User: The target is the VHS domain of yeast LAS seventeen-binding protein 5: TIFRIVSSRDYTLEVELAPLIQLIKADHNDYNYTVNQEEAARALRKKIKYGNRLQQSRTLDLLDLFISQGVKFTVMYNDDKLLQRLRGMATNSENSGSGEKYEPRIIKKCAAYAISWLNYITQNNLENARAYSGLYQLGQTVKQRYS

The starting design is a 79-residue minibinder: SERERLVREKLEILYIAYLLQLDRLRRMVRAAIEYGGLSEEEQRRLRAAAAEEAREIERNYVRNVREFLEEAARRAAAQ

The predicted pose of the binder on its target:
Amino acid sequence: TIFRIVSSRDYTLEVELAPLIQLIKADHNDYNYTVNQEEAARALRKKIKYGNRLQQSRTLDLLDLFISQGVKFTVMYNDDKLLQRLRGMATNSENSGSGEKYEPRIIKKCAAYAISWLNYITQNNLENARAYSGLYQLGQTVKQRYS
Amino acid sequence: SERERLVREKLEILYIAYLLQLDRLRRMVRAAIEYGGLSEEEQRRLRAAAAEEAREIERNYVRNVREFLEEAARRAAAQ
Repeated sequence: TIFRIVSSRDYTLEVELAPLIQLIKADHNDYNYTVNQEEAARALRKKIKYGNRLQQSRTLDLLDLFISQGVKFTVMYNDDKLLQRLRGMATNSENSGSGEKYEPRIIKKCAAYAISWLNYITQNNLENARAYSGLYQLGQTVKQRYS
Repeated sequence: SERERLVREKLEILYIAYLLQLDRLRRMVRAAIEYGGLSEEEQRRLRAAAAEEAREIERNYVRNVREFLEEAARRAAAQ
């Protein structure tokens, strides 16, 4: 699952991506598709909050890979707690779950991704797509923090 | 000054975003070649498409930096 994939350099995120996306889609079963996205968002936000540097870095990479593939994970991308953790990290306004500050390089990586996702949304005219509303607002907030 | 620090910080974030996009492209190309079962012709076409995308990523980065620096200059002149 997501925990194993982001926890070890032995997993190549790009190879695991397609099987993971299919698992989340649950053969287009709407209930399981929603639940799987909620579980994925929970896994991602926990690794952002409580993970070590490697886990945090790979979790950001995995989320970026989902977005870059154009998969419209509406429930995952709009998970309020995930967005809150991303915003707190990228703006350097919250500490990790242990109470320690996030490492500066991880903060900057998160901020760079948030802005990159905003550019993707804007360049592809996705501002009004429901799937991206949370990421759009995240990107705007992070952009303003660094303007 | 603090304004100069903020400008440097933003430029660093823009550069990191550029590097992340290039890194993702390279990782995806490597995975496709290693695991995709591509013919030599298909690999050649993939590498050519990746080179074109890399140039577009660079052009976007240059544009974003230029636009940011122009905006920063306008803000400084207004104060």

Where does it sit on the target?

Reply: Its first helix lies across a mostly helical surface. At one end, binder E9 and K10 rest against target Y146. In the middle, binder I13, I16 and A17 gather around target A112, and binder L20 meets target K109 and Y113. Farther along, binder M28 and Y35 reach target E14 and V15, respectively. Binder E9, E12, R24 and R27 form salt bridges with target R145, K108, D64 and E14, in that order.

All structures and binding outcomes here are computed, and only experiments could confirm them.

User: What does N64Q do to the starting design, our first baseline?

Reply: N64Q leaves predicted binding about the same, so the baseline stays. On the binder's second helix, N64 only grazes target N119, while glutamine, one carbon longer, reaches it with a hydrogen bond. Binder R75 also gains a hydrogen bond to the backbone of target S147. Such bonds may do little more than replace those made with water.

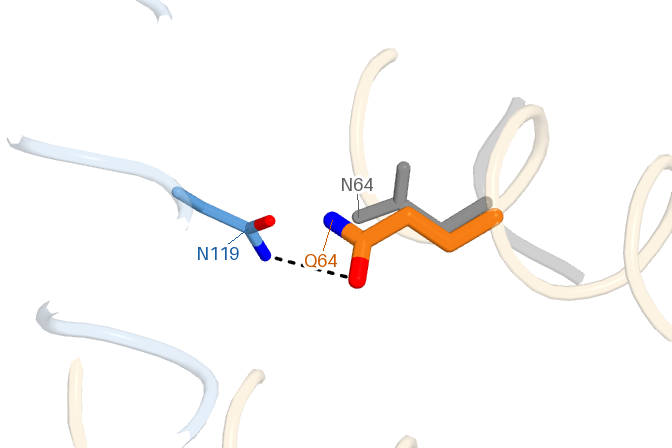
Binder edit N64Q beside target N119, with the old side chain in gray, the new one in orange and the target in blue. These views use one predicted model apiece and draw its polar contacts as dashes; a bond that most other predictions lack is treated as absent in the text.

User: What about Y18F, Q21E and A76E together?

Reply: This mutant is predicted to bind far more weakly and is dropped. Binder Q21 hydrogen-bonds to target S116, which E21 hardly reaches. Binder positions 18 and 76 make no lasting contact before or after. The binder shifts toward target F3 and D10, losing packing against target Y146 and D64. Exchanging a hydrogen-bond donor for a charged acceptor could be responsible, but Q21E is not isolated.

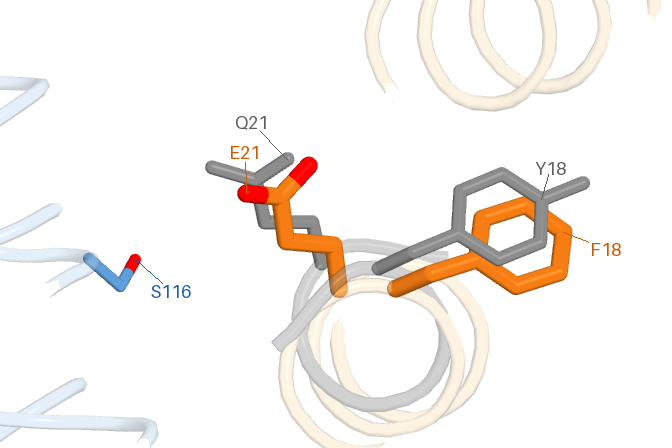
Binder edits Q21E and Y18F with target S116.

User: And K10D alone?

Reply: K10D is predicted to impair binding severely, so K10 stays. The lysine lies against target Y146, whereas the mutant has no reliable placement. Aspartate is probably too short and polar to cover that aromatic ring as lysine's hydrocarbon stem does.

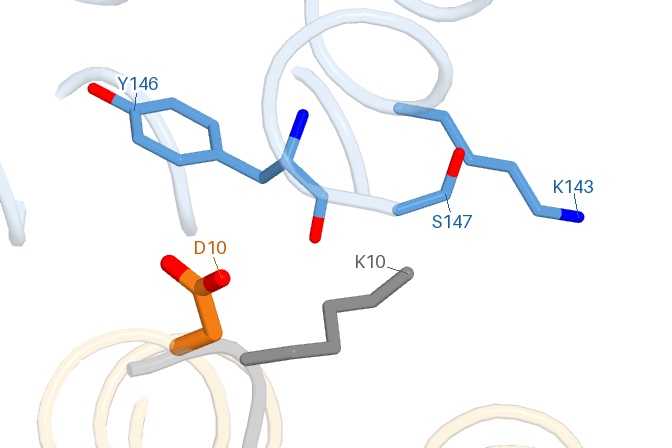
Binder edit K10D near target K143, Y146 and S147.

User: How do Y35H, R55K and E56R fare?

Reply: Predicted binding is slightly stronger, and this mutant becomes the baseline. Binder H35 sits against target V15 just as the larger tyrosine does, while positions 55 and 56 on the second helix have no stable target contact in either form. The contacts do not explain the small gain.

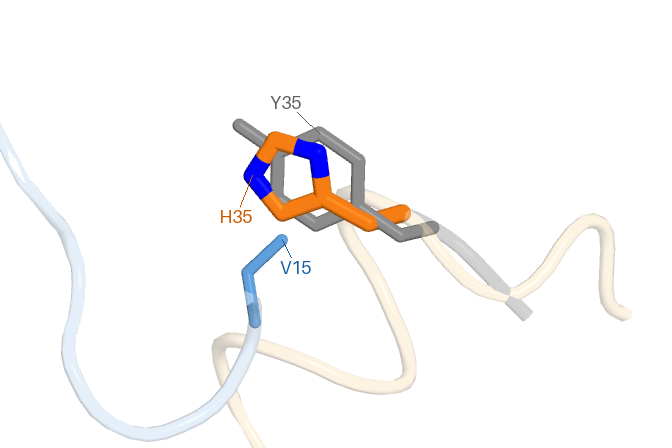
Binder edit Y35H beside target V15.

User: What happens with R24H and R75S?

Reply: The modelled interaction gets much weaker, and neither edit is kept. In the baseline, binder R24 lies across target D64, L65 and S68 and pairs with the charge of D64, while binder R75 only brushes target S147. The mutant cannot be placed with confidence. Histidine is shorter and mostly neutral, making R24H the likelier cause, though the edits are not separated.

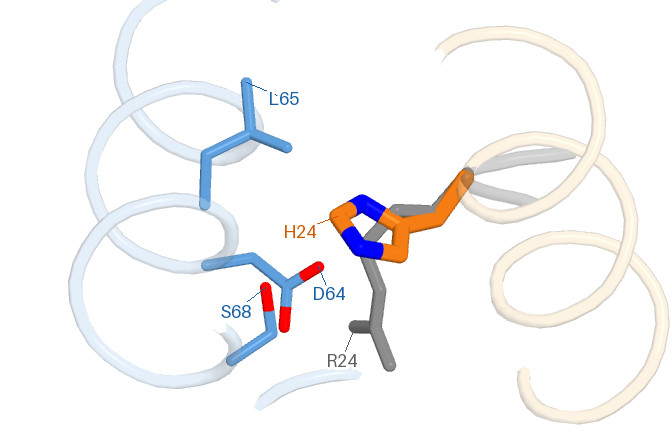
Binder edit R24H with target D64, L65 and S68.

User: What does K10Q do?

Reply: K10Q is predicted to improve binding and joins the baseline. Before the edit, binder K10 touches target I115 and Y146. Q10 keeps the Y146 contact, binder I13 now meets I115, and binder N64 gains a hydrogen bond to target Q123. Glutamine plausibly keeps the reach that aspartate lacks while removing a positive charge near target K143.

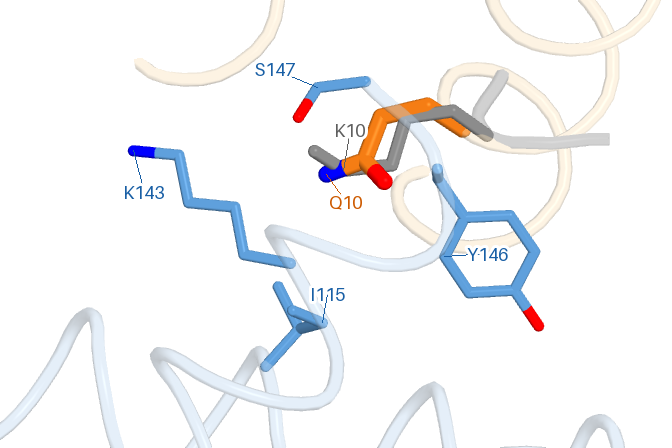
Binder edit K10Q among target I115, K143, Y146 and S147.

User: How about A17V, L20I and N64T?

Reply: Together they are predicted to make the design bind far worse, so the baseline holds. Binder A17 normally faces target A112, L20 leans on target K109 and Y113, and N64 bonds to target Q123. No dependable pose emerges for the mutant. All three replacements branch close to the backbone, which suits helices less well and might crowd the interface, but the blame cannot be divided.

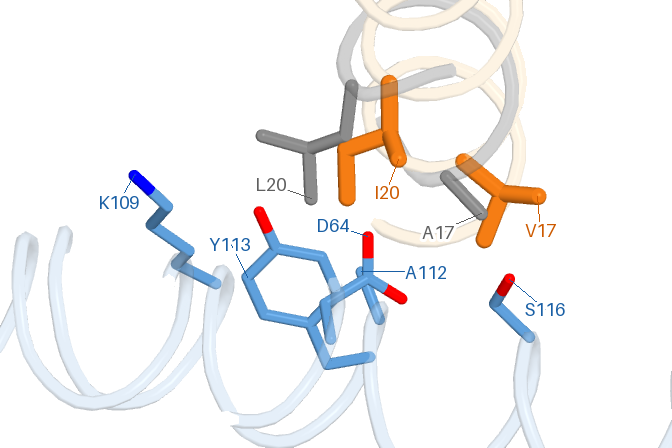
Binder edits L20I and A17V near target K109, A112 and Y113.

User: And Q10K, H35Y and R56E?

Reply: Predicted binding is weaker with these three reversions, and they are discarded. Binder K10 keeps the contact with target Y146 and adds a hydrogen bond to its backbone, Y35 still meets target V15, and position 56 stays out of contact. However, binder I13 loses target I115, and binder Q21 and N60 lose hydrogen bonds to target S116 and Q123. The result agrees with the earlier preference for glutamine over lysine.

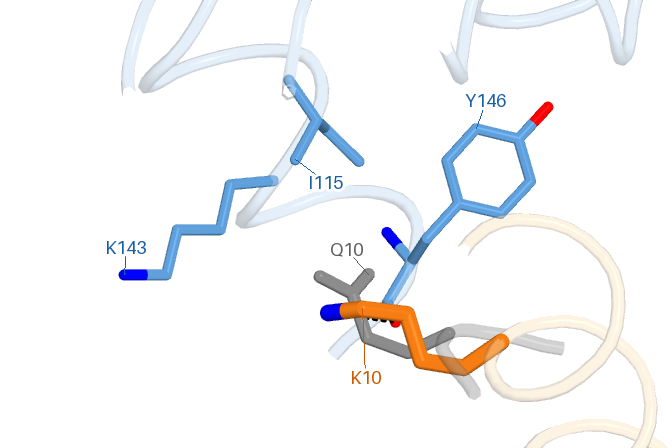
Binder edit Q10K with target I115, K143 and Y146.

User: What comes of E12D, L20R and M28L?

Reply: They are predicted to impair binding greatly and are not carried forward. In the baseline, binder E12 pairs with target K108, L20 contacts target K109 and Y113, and M28 touches target E14 and L65. The mutant's placement is uncertain. Aspartate may fall short of K108, and arginine may be repelled by K109, but neither idea is tested alone.

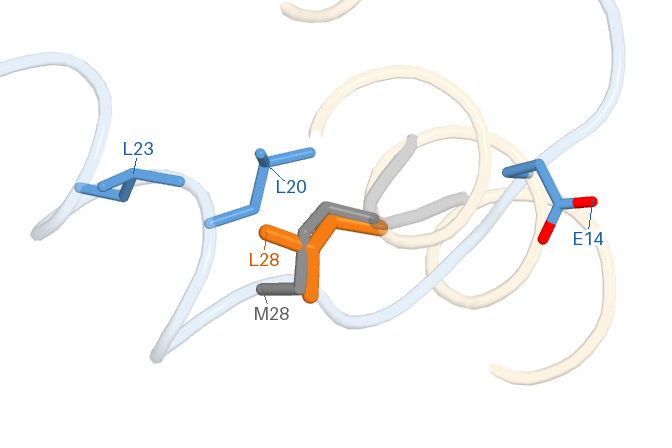
Binder edit M28L with target E14, L20 and L23, the old binder overlaid on the new pose.

User: What about Q10M with E12A?

Reply: This pair is predicted to bind much more weakly, leaving the baseline unchanged. Binder Q10 rests on target Y146 and E12 on target K108, but the mutant has no trustworthy pose to compare. Alanine cannot form the salt bridge to K108, a plausible cause, although this mutant alone cannot separate the edits.

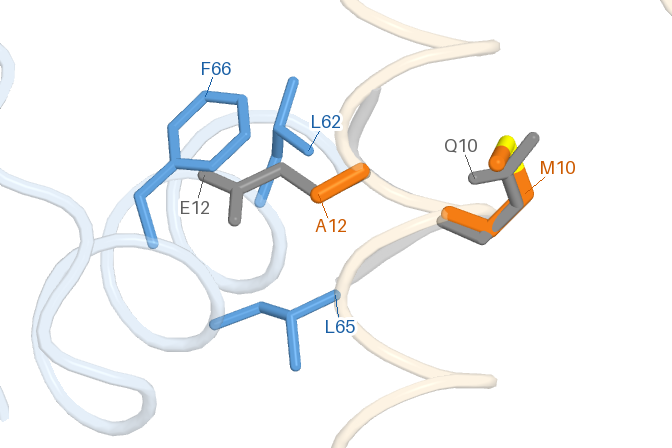
Binder edits E12A and Q10M with target L62, L65 and F66, the old binder overlaid on the new pose.

User: And Q10M with N64Q?

Reply: This mutant is predicted to bind slightly more tightly and is the new baseline. Binder M10 covers target I115 as well as Y146, a fitting role for a flexible, nonpolar side chain, though binder I13 loses touch with target K108 and I115. Binder position 64 switches its hydrogen bond from target Q123 to N119. N64Q alone makes little difference in the starting design, which hints that methionine helps without proving it. E12A also now looks the likelier problem in the previous mutant.

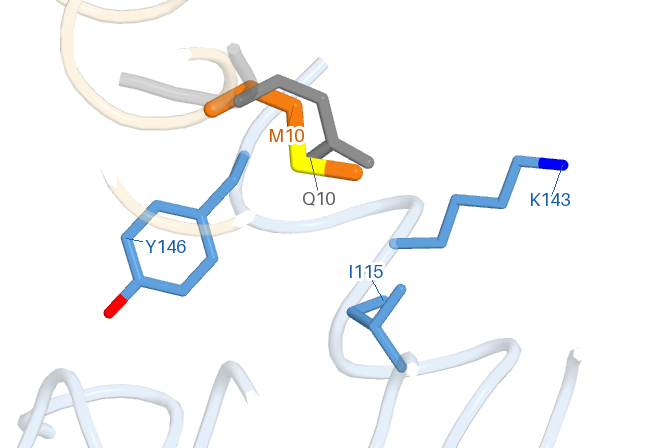
Binder edit Q10M beside target I115, K143 and Y146.

User: What do M10R and L14W do?

Reply: The modelled interaction becomes far weaker, so both are rejected. Binder R10 trades methionine's packing against target I115 and Y146 for target S147, and brings its positive charge close to target K143. Binder L14 skims target I115, while W14 finds no steady partner. Binder L6 also loses target Y146. Repulsion and lost packing may outweigh a regained salt bridge between binder E9 and target R145, though the tryptophan could contribute.

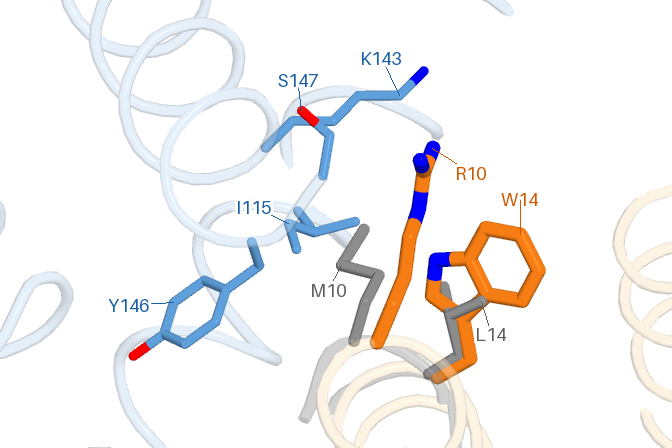
Binder edits M10R and L14W with target I115, K143, Y146 and S147.

User: How do A51P and Q64L compare?

Reply: Predicted binding is essentially unchanged, and the baseline stays. Binder position 51 has no persistent target contact either way, and L64 replaces the hydrogen bond to target N119 with packing. Binder L6 gains target S147, while M10 and R24 lose packing against target Y146 and D64. The hydrogen bond seems dispensable, and proline appears tolerated here despite its tendency to break helices.

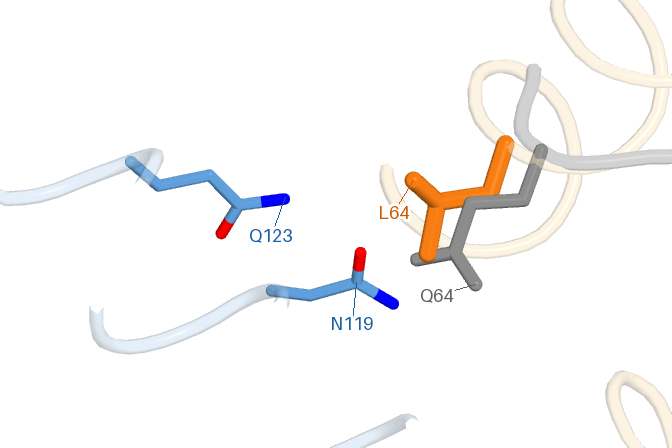
Binder edit Q64L near target N119 and Q123.

User: What about M10Y and E12Y?

Reply: The mutant is predicted to bind much worse and is set aside. Binder Y10 contacts target K143 in addition to I115 and Y146, but Y12 loses the salt bridge and scarcely meets target K108. The binder shifts, gaining contacts at target I5 and D10 while its L6 and E9 leave target Y146 and its I16 leaves K108. Added bulk, the lost charge pair or both could drive this.

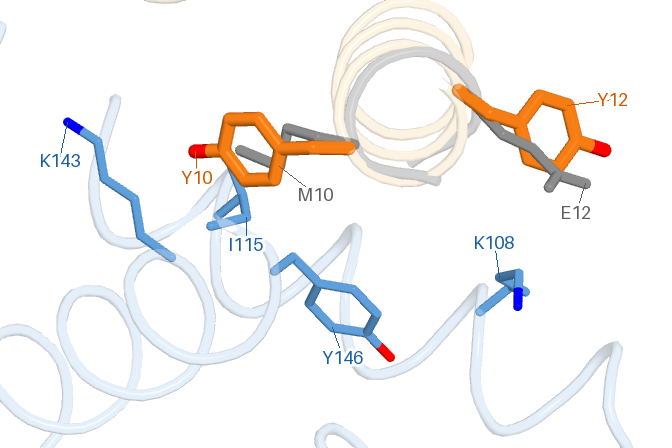
Binder edits M10Y and E12Y with target K108, I115, K143 and Y146.

User: And L6Y, E12A and R24A?

Reply: Predicted binding is far weaker, so none is kept. In the baseline, binder L6 lies against target Y146, while E12 and R24 pair with target K108 and D64. The mutant has no convincing bound position. Removing both salt bridges is a likely reason, though the bulkier tyrosine may also interfere.

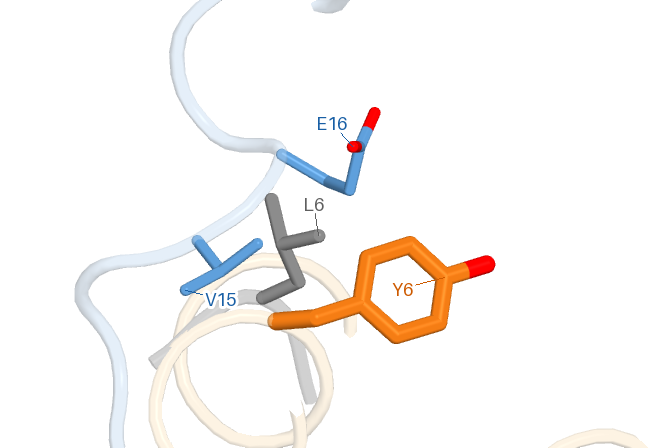
Binder edit L6Y with target V15 and E16, the old binder overlaid on the new pose.

User: Which design is best overall?

Reply: The one carrying K10M, Y35H, R55K, E56R and N64Q. It is predicted to bind far more tightly than the start, with a confidently modelled interface.

Its sequence is: SERERLVREMLEILYIAYLLQLDRLRRMVRAAIEHGGLSEEEQRRLRAAAAEEAKRIERNYVRQVREFLEEAARRAAAQ

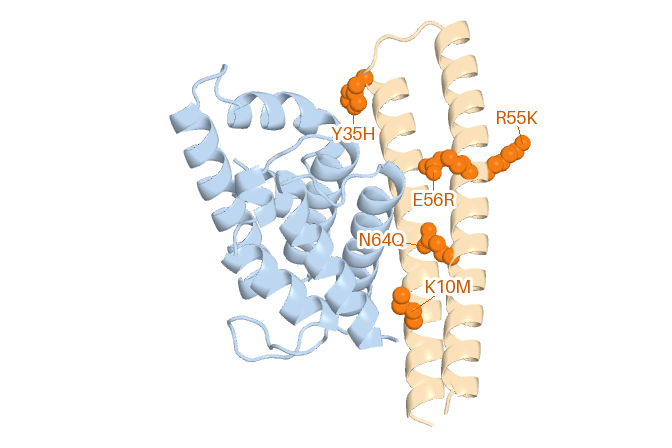
The whole final complex, with the target in pale blue, the binder in pale orange and side chains that differ from the start as orange spheres.

User: What does this target want from a binder?

Reply: The predictions favor a helix with a nonpolar center, where binder I13, I16, A17 and L20 cover the surface around target A112. Long charged side chains flank it, with binder E12 pairing with target K108, R24 with target D64, and R27 with target E14. Every mutant altering E12, L20 or R24 is predicted to bind far worse, although each carries other edits too.

At binder position 10, the predictions favor an uncharged, flexible side chain such as methionine or glutamine, joining L6 and E9 against target Y146. The edges seem more forgiving: histidine or tyrosine at binder position 35 meets target V15, and position 64 accepts asparagine, glutamine or leucine near target N119.

They argue against charge at binder position 10, especially aspartate. More tentatively, they disfavor shortening or neutralizing E12 and R24, adding large aromatics at binder positions 6 to 14, and placing a positive charge or new branching near the backbone in the nonpolar center.